The surface covered by this minibinder was a stretch of exposed β-strands, bordered by loops and a short helix, on a peptidase A2 domain-containing protein from Bacillota. The binder, 85 residues long, faced it with a small sheet and a helix of its own. Every structure and every effect on binding described here was a computational prediction, not a measurement.

The target sequence: MNTPAAFTLKSESILNMLKTDISVSSNIRNMNIAIDPTKTWQGLWDTGASRTSIDKRIAKELGLIPVGKGTISTANGIISVNTYFINLTLINRVTITDILVAEADLGSEIDLLIGMDIIRHGDFSITNTNGATTFSFRIPSMKEIDYVNGIND

The starting binder: MIERFKLEFFRKAAFNLKTGRPQVEYELRVSKEGEPVLVARYVPPEPESDEVARRAFRILSRALRLVLSELVDSDFEFDVSFNLN

The predicted pose of the binder on its target:
Amino acid sequence: MNTPAAFTLKSESILNMLKTDISVSSNIRNMNIAIDPTKTWQGLWDTGASRTSIDKRIAKELGLIPVGKGTISTANGIISVNTYFINLTLINRVTITDILVAEADLGSEIDLLIGMDIIRHGDFSITNTNGATTFSFRIPSMKEIDYVNGIND
Amino acid sequence: MIERFKLEFFRKAAFNLKTGRPQVEYELRVSKEGEPVLVARYVPPEPESDEVARRAFRILSRALRLVLSELVDSDFEFDVSFNLN
């Protein structure tokens, strides 16, 4: 296996948003084969989102077929949105499969939100030492970090 | 006139969010003159083995050849590389 389980991104400054390039694939459950144009999308890592969501542009580009309805909370209350099964490929080329995502209107700058449904399965780290953000993620989770008890050495 | 494409075959780590278990995904990437064109991905249901990897390549290359034959009006050839380590 030559794909690393983790990635690290080091910025030149402290970031106010964690954005990475993401490849999205259709989830063809009966055949397990997906053929897609090579296009990447801007994914925002959002620990405040319980569910990963995609903009309508992704569903349209990939011709995704809704698998059902879900709900999302908006400023105007809870609304019903289409849901889809997709796969996501991260910048380290690790693919997360069988993700149930909700459709959302994310504007023009962000194409998808990567929520806690994904993040909770891995180790998620952000540090800001020396005026620069270092962001790391790996899946599955392999290490516990405890600044209080681990510092006692 | 024969168009040349590069095929790169990868065995990749994957993670199934529904079951919470690691998987293996095979990816066949098509590029022309260094520019990516198409990517085909396949997650076999069987445990990893050399036989599964070979079958994955045959399935993906056949599927990609069919798609390319509909997109390209000329004959084409593949330069293939394998990255299974």

Each variant was compared with its parent, the best design up to that point. All mutations were in the binder.

## Variant 1

Mutating lysine 12 to tyrosine, glutamate 25 to arginine, valine 37 to lysine and leucine 38 to valine was predicted to diminish binding greatly. In the parent, Lys12 and Glu25, on the binder's first and second strands, both hydrogen-bonded to the target's Thr95. The variant could not be placed reliably on the target. Losing those bonds may have mattered, but no single mutation could be blamed.

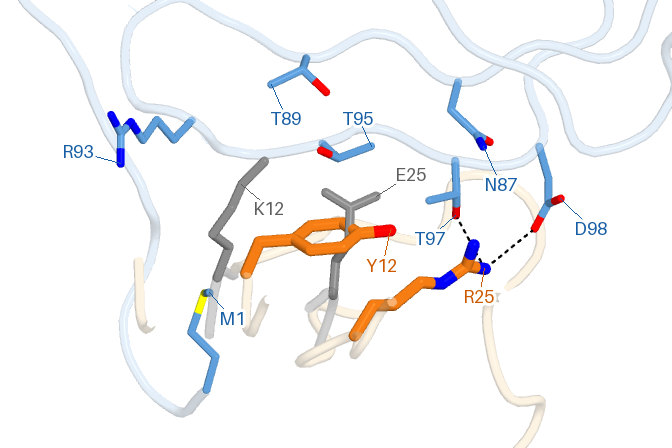
Lysine 12 to tyrosine and glutamate 25 to arginine near the target's Arg93 and Thr95, with old side chains gray, new ones orange and target residues blue. Throughout, dashed lines are the polar contacts of just the one model drawn; the text counts only contacts that most of the models share.

## Variant 2

Lysine 12 to tryptophan, valine 37 to tyrosine, arginine 41 to methionine and tyrosine 42 to glutamine together brought a steep fall in predicted binding. The last three sat on the binder's third strand, which paired with the target's backbone and laid Tyr42 against the target's Asn32 and Ile33. With both outer strands altered, no dependable complex emerged.

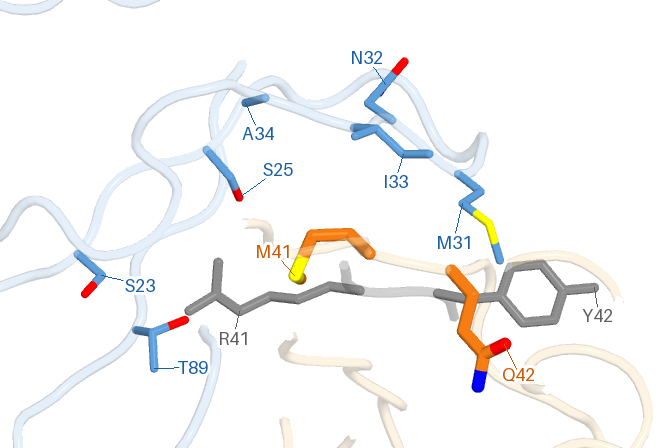
Arginine 41 to methionine and tyrosine 42 to glutamine, with the target's Asn32, Ile33 and Ala34.

## Variant 3

Leucine 17 to histidine, on its own, was predicted to diminish binding severely. From the loop after the first strand, the leucine had nestled among the target's Ile96, Ile99, Asp117, Ile118 and His121. A flat, polar ring probably suited this isoleucine-lined pocket poorly, and the binder's position became uncertain.

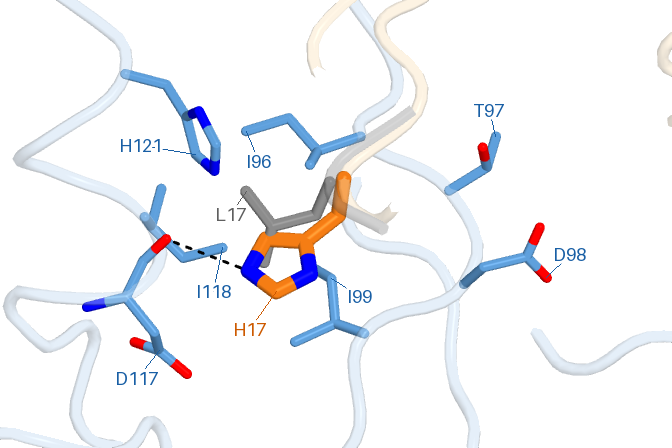
Leucine 17 to histidine among the target's Ile96, Ile99, Ile118 and His121.

## Variant 4

Lysine 12 to asparagine, alanine 13 to proline, arginine 41 to glutamine and isoleucine 59 to glutamate were jointly predicted to boost binding. Pro13 kept the backbone bond to the target's Thr95 and traded contact with Met1 for the nonpolar Ala5 and Val94. Gln41 hydrogen-bonded to the target's Asn32 and Thr89.

The binder also moved, and its third strand slid along the target: the backbone partner of position 39 changed from Asp36 to Ala34, and that of position 41 from Ala34 to Asn32. Meanwhile Asn12 gave up the lysine's hydrogen bonds, and Glu59, in the helix, lost contact with the target's Ile33. The gain belonged to the set as a whole, and all four mutations were carried forward in the new parent.

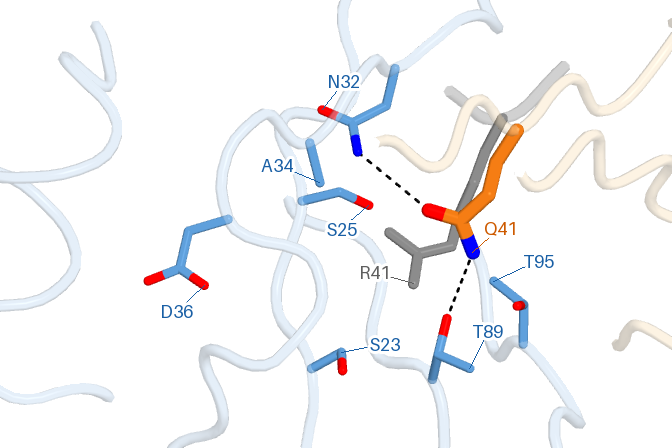
Arginine 41 to glutamine, with the target's Asn32, Ala34 and Thr89.

## Variant 5

With phenylalanine 15 to asparagine, glutamate 25 to leucine, glutamine 41 to threonine and tyrosine 42 to serine, predicted binding dropped sharply. Two aromatic rings disappeared, including that of Phe15, which had rested against the target's His121, Ile139 and Pro140. Leucine also could not reproduce the glutamate's hydrogen bond to the target's Thr95. No trustworthy arrangement remained to separate these effects.

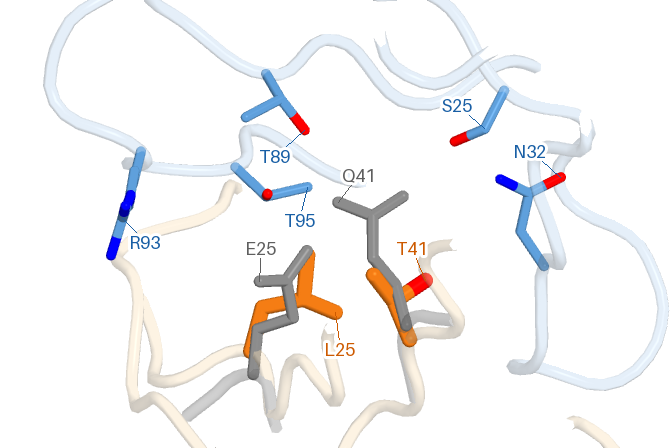
Glutamine 41 to threonine and glutamate 25 to leucine, overlaid on the parent's pose near the target's Asn32, Thr89 and Thr95.

## Variant 6

The combination of glutamine 41 to glutamate, glutamate 59 to proline, valine 67 to isoleucine and leucine 71 to methionine was predicted to diminish binding. Glu41 kept its backbone pairing but lost the side-chain bonds to the target's Asn32 and Thr89, perhaps because a carboxylate cannot donate hydrogen bonds as an amide can. None of the three helix positions held a lasting contact, and proline may have distorted the helix. A new salt bridge from the binder's Glu27 to the target's Arg93 did not compensate.

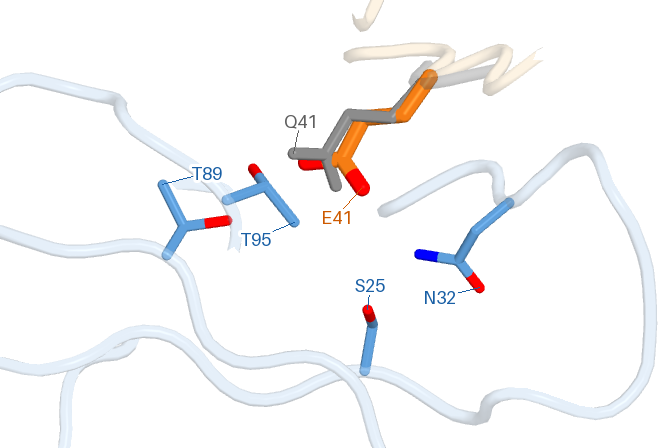
Glutamine 41 to glutamate beside the target's Asn32 and Thr89.

## Variant 7

Valine 37 to tyrosine left predicted binding essentially unchanged. The valine had only grazed the target, whereas the tyrosine made a backbone bond to the target's Thr38. The binder shifted, its Val39 pairing again with the target's Asp36, and its Glu25 lost the bond to Thr95. Gains and losses apparently cancelled, and the parent was retained.

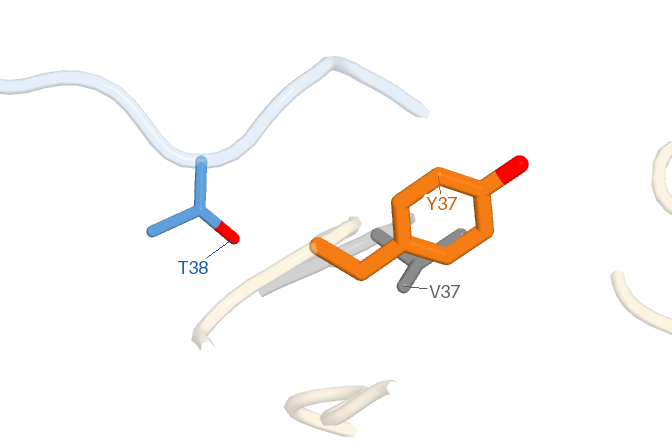
Valine 37 to tyrosine near the target's Thr38, with the parent overlaid on the new pose.

## Variant 8

Trimming lysine 18 to alanine made no appreciable difference to predicted binding. Both versions of this loop residue merely brushed the target's Thr97 and Asp98, so the lysine's charge seemed to contribute little despite the nearby acid. The alanine was not adopted.

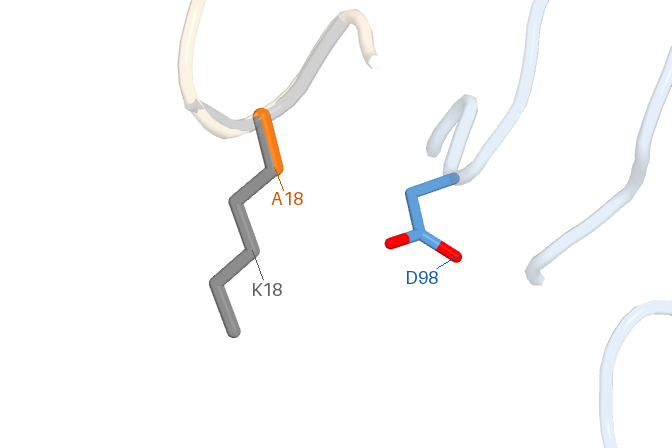
Lysine 18 to alanine near the target's Asp98.

## Variant 9

Glutamate 27 to lysine, proline 36 to isoleucine, proline 45 to histidine and leucine 60 to tryptophan were together predicted to diminish binding markedly. Ile36 still touched the target's Thr38 but no longer its Pro37, and the bulky Trp60 failed to keep the leucine's contact with the target's Met31. The third strand lost backbone bonds to the target's Ala34 and Asn32, which suggested that this side of the interface had loosened.

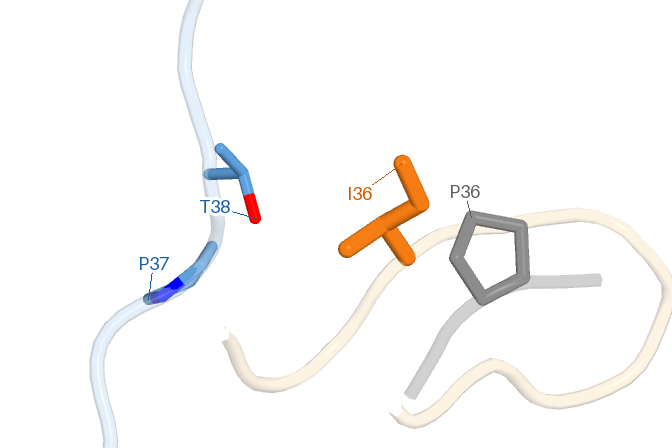
Proline 36 to isoleucine beside the target's Pro37 and Thr38.

## Variant 10

For valine 37 to leucine, predicted binding held steady. Like the valine, the leucine only skimmed the target around Pro37. Together with the tyrosine result, this suggested a tolerant position at the margin of the interface. The parent kept its valine.

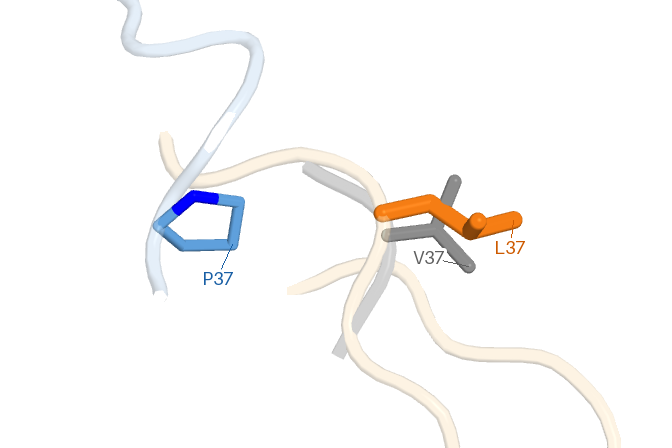
Valine 37 to leucine near the target's Pro37.

## Variant 11

Changing proline 13 to valine was predicted to diminish binding substantially. The backbone bond to the target's Thr95 survived, but contact with Ala5 and Val94 did not. The binder shifted, and farther along the chain its Leu17 lost a backbone bond to the target's Thr97 and contact with Asp117. The proline's rigid ring may therefore have both filled a small nonpolar patch and steadied the strand leading to the leucine.

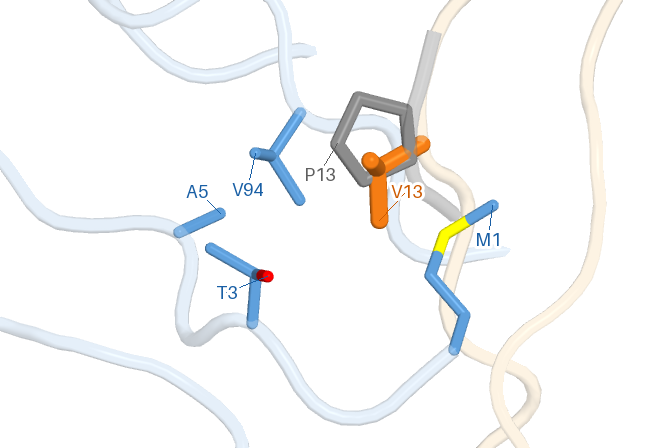
Proline 13 to valine, with the target's Ala5 and Val94.

## Variant 12

Leucine 64 to tyrosine diminished predicted binding. This helix position had lightly touched the target's Ile33; the tyrosine made no consistent contact, and the binder's Gln41 lost its side-chain bond to the target's Asn32. The larger ring may have fitted awkwardly, although such small contact changes explained little.

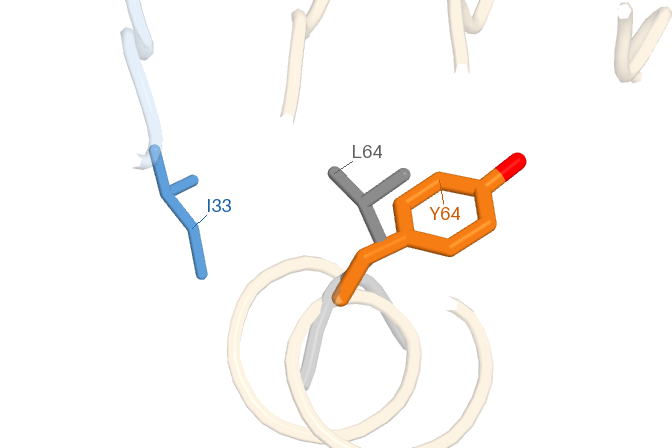
Leucine 64 to tyrosine near the target's Ile33.

## Variant 13

Phenylalanine 10 to leucine, proline 13 to glycine, leucine 17 to glutamine and alanine 40 to isoleucine produced a large predicted loss of binding. Phe10 had leaned against the target's Arg93. The set also replaced the rigid proline with the most flexible residue and made the pocket-filling leucine polar. Any of these could have contributed to the lack of a well-defined complex.

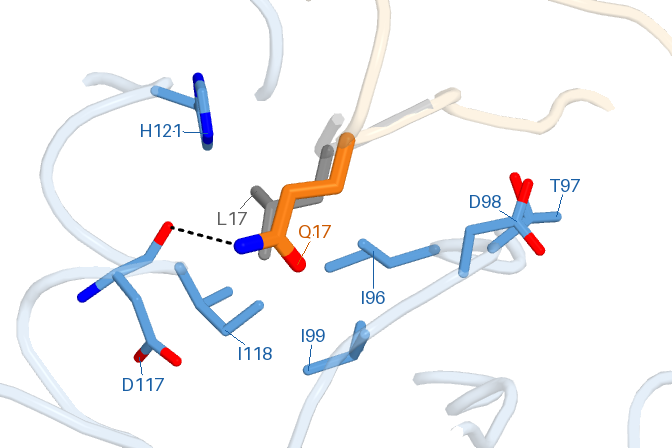
Leucine 17 to glutamine among the target's Ile96, Ile99, Asp117 and Ile118.

## Variant 14

Leucine 60 to methionine was predicted to boost binding. Both side chains reached from the helix to the target's Met31, so the visible differences lay elsewhere. The binder's Leu64 settled against the target's Ile33, and its Glu27 formed a salt bridge with Arg93. Its Gln41 exchanged a side-chain bond to the target's Asn32 for one to Thr95, while its Val43 left Thr97. A flexible, unbranched side chain may have let the helix seat more comfortably. This variant became the parent.

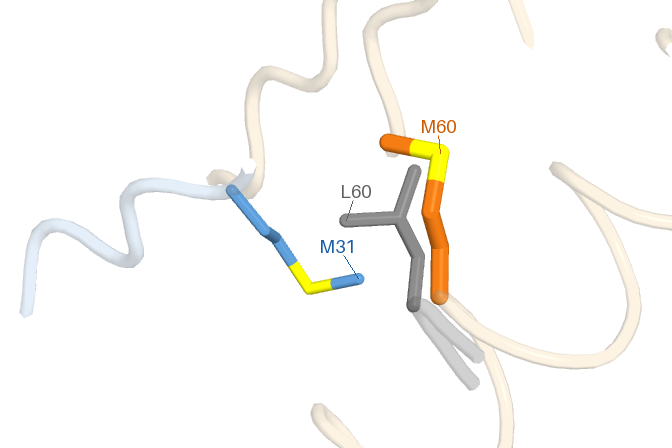
Leucine 60 to methionine against the target's Met31.

## Variant 15

Asparagine 12 to isoleucine, leucine 17 to glutamine, leucine 38 to aspartate and glutamine 41 to asparagine were predicted to diminish binding drastically. Both leucines had faced target isoleucines, with Leu38 resting on Ile35, and both became polar. The shorter Asn41 may also have lacked the reach for the target's Thr89 and Thr95. The docking was too uncertain to tell.

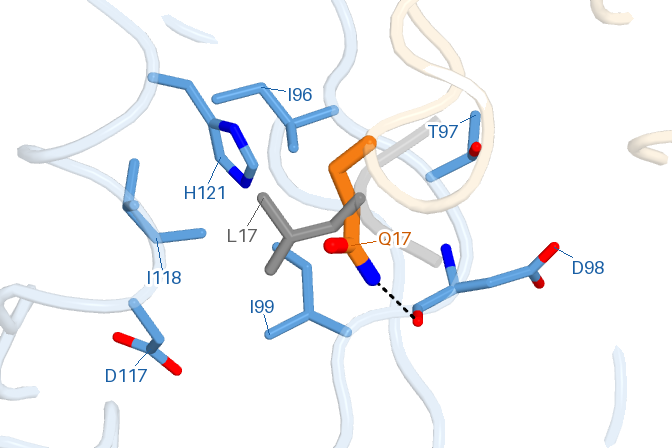
Leucine 17 to glutamine, with the target's Ile96, Ile99, Ile118 and His121.

## Variant 16

Predicted binding declined when the mutation was valine 39 to serine. The valine had paired with the backbone of the target's Ala34 and touched Pro37. Serine paired with Asp36 instead and lost the nonpolar contact. Since a similar change of partner was harmless in variant 7, the likelier cause was the loss of valine's bulk and preference for strands.

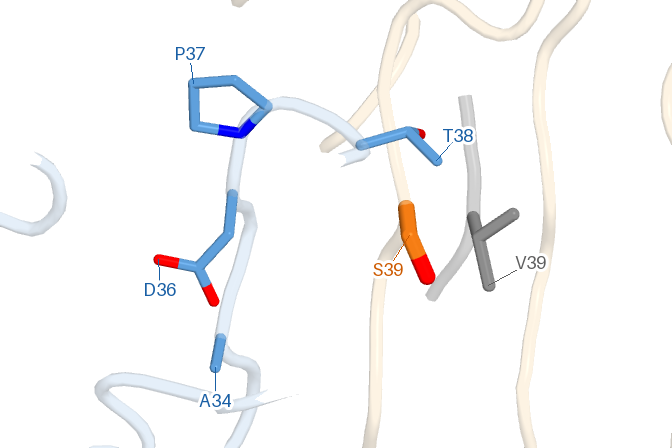
Valine 39 to serine, with the target's Ala34, Asp36 and Pro37.

## Variant 17

Phenylalanine 15 to asparagine, this time alone, was predicted to diminish binding profoundly. The phenylalanine had bonded through its backbone to the target's Thr95 and Thr97 while its ring covered His121, Ile139 and Pro140. Asparagine offered the same backbone groups, yet no credible complex was found, which pointed to the ring as an anchor. This mutation could by itself have accounted for variant 5.

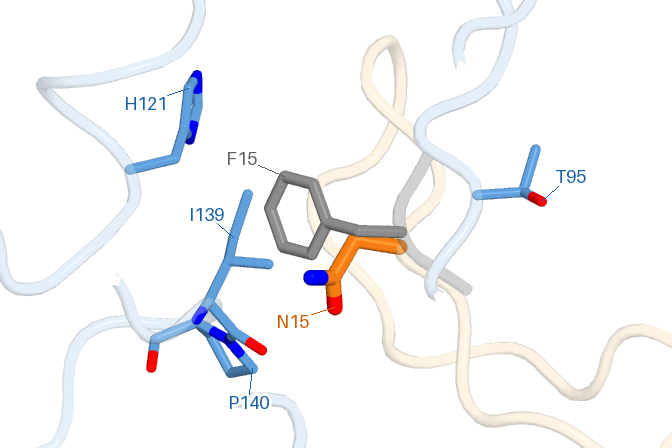
Phenylalanine 15 to asparagine, overlaid on the parent's pose beside the target's His121, Ile139 and Pro140.

## Variant 18

Alanine 14 to leucine, phenylalanine 15 to tyrosine, valine 37 to alanine and leucine 71 to valine were collectively predicted to diminish binding strongly. Tyr15 kept the ring's contacts and added a hydrogen bond to the target's His121, while Leu14 extended from the target's Thr95 to Thr97. However, the binder's Asn16 and Gln23 lost their bonds to Thr97, and its Leu17 lost touch with the target's Asp117. Crowding near the threonine was one possibility, but the contacts did not fully explain so large a drop.

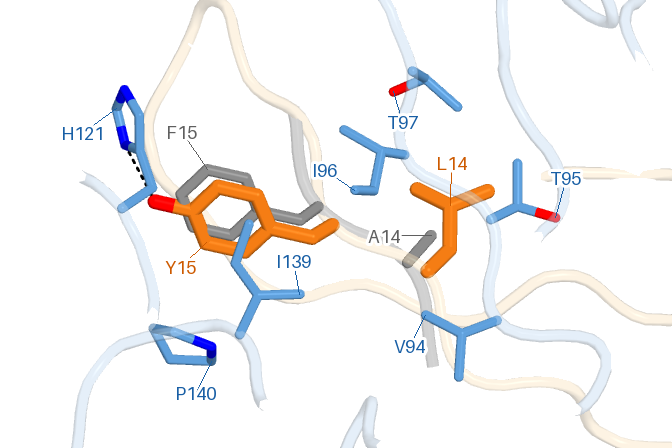
Phenylalanine 15 to tyrosine and alanine 14 to leucine, with the target's Thr95, Thr97 and His121.

## The overall result

The best design was variant 14, which carried lysine 12 to asparagine, alanine 13 to proline, arginine 41 to glutamine, isoleucine 59 to glutamate and leucine 60 to methionine. It was predicted to bind far better than the starting binder, and its interface was modelled with confidence.

Its sequence: MIERFKLEFFRNPAFNLKTGRPQVEYELRVSKEGEPVLVAQYVPPEPESDEVARRAFREMSRALRLVLSELVDSDFEFDVSFNLN

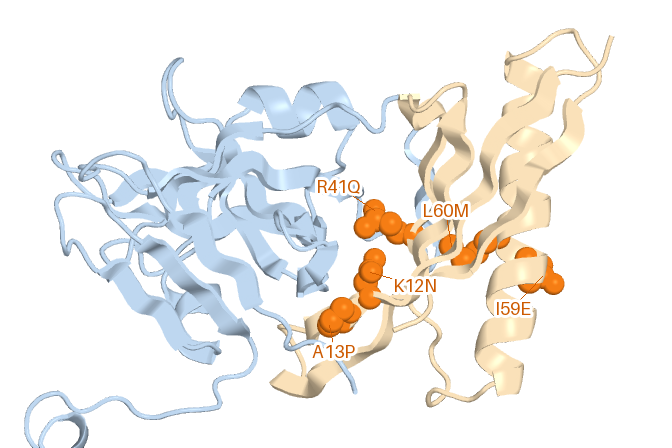
The whole final complex, with the target pale blue, the binder pale orange and the side chains that differ from the start as orange spheres.

## What this target wanted

The predictions favored a binder that paired strands with the target in two places, along Thr95 to Thr97 and along Asn30 to Ala34. The clearest side-chain needs lay on and just after the binder's first strand: proline at 13 against the target's Ala5 and Val94, phenylalanine at 15 over His121, Ile139 and Pro140, and leucine at 17 among Ile96, Ile99 and Ile118.

Elsewhere on the binder, they favored valine at 39, flexible methionine at 60 against the target's Met31, and leucine at 64 against its Ile33. Glutamine at 41 supplied hydrogen bonds, though it was never tested alone. Positions 18 and 37 tolerated the single mutations tried.

The changes to avoid, by these predictions, were small polar residues at 15 or 39, a polar residue at 17, valine in place of the proline at 13, and tyrosine at 64. Extra hydrogen bonds or salt bridges did not rescue variants that gave up contacts elsewhere.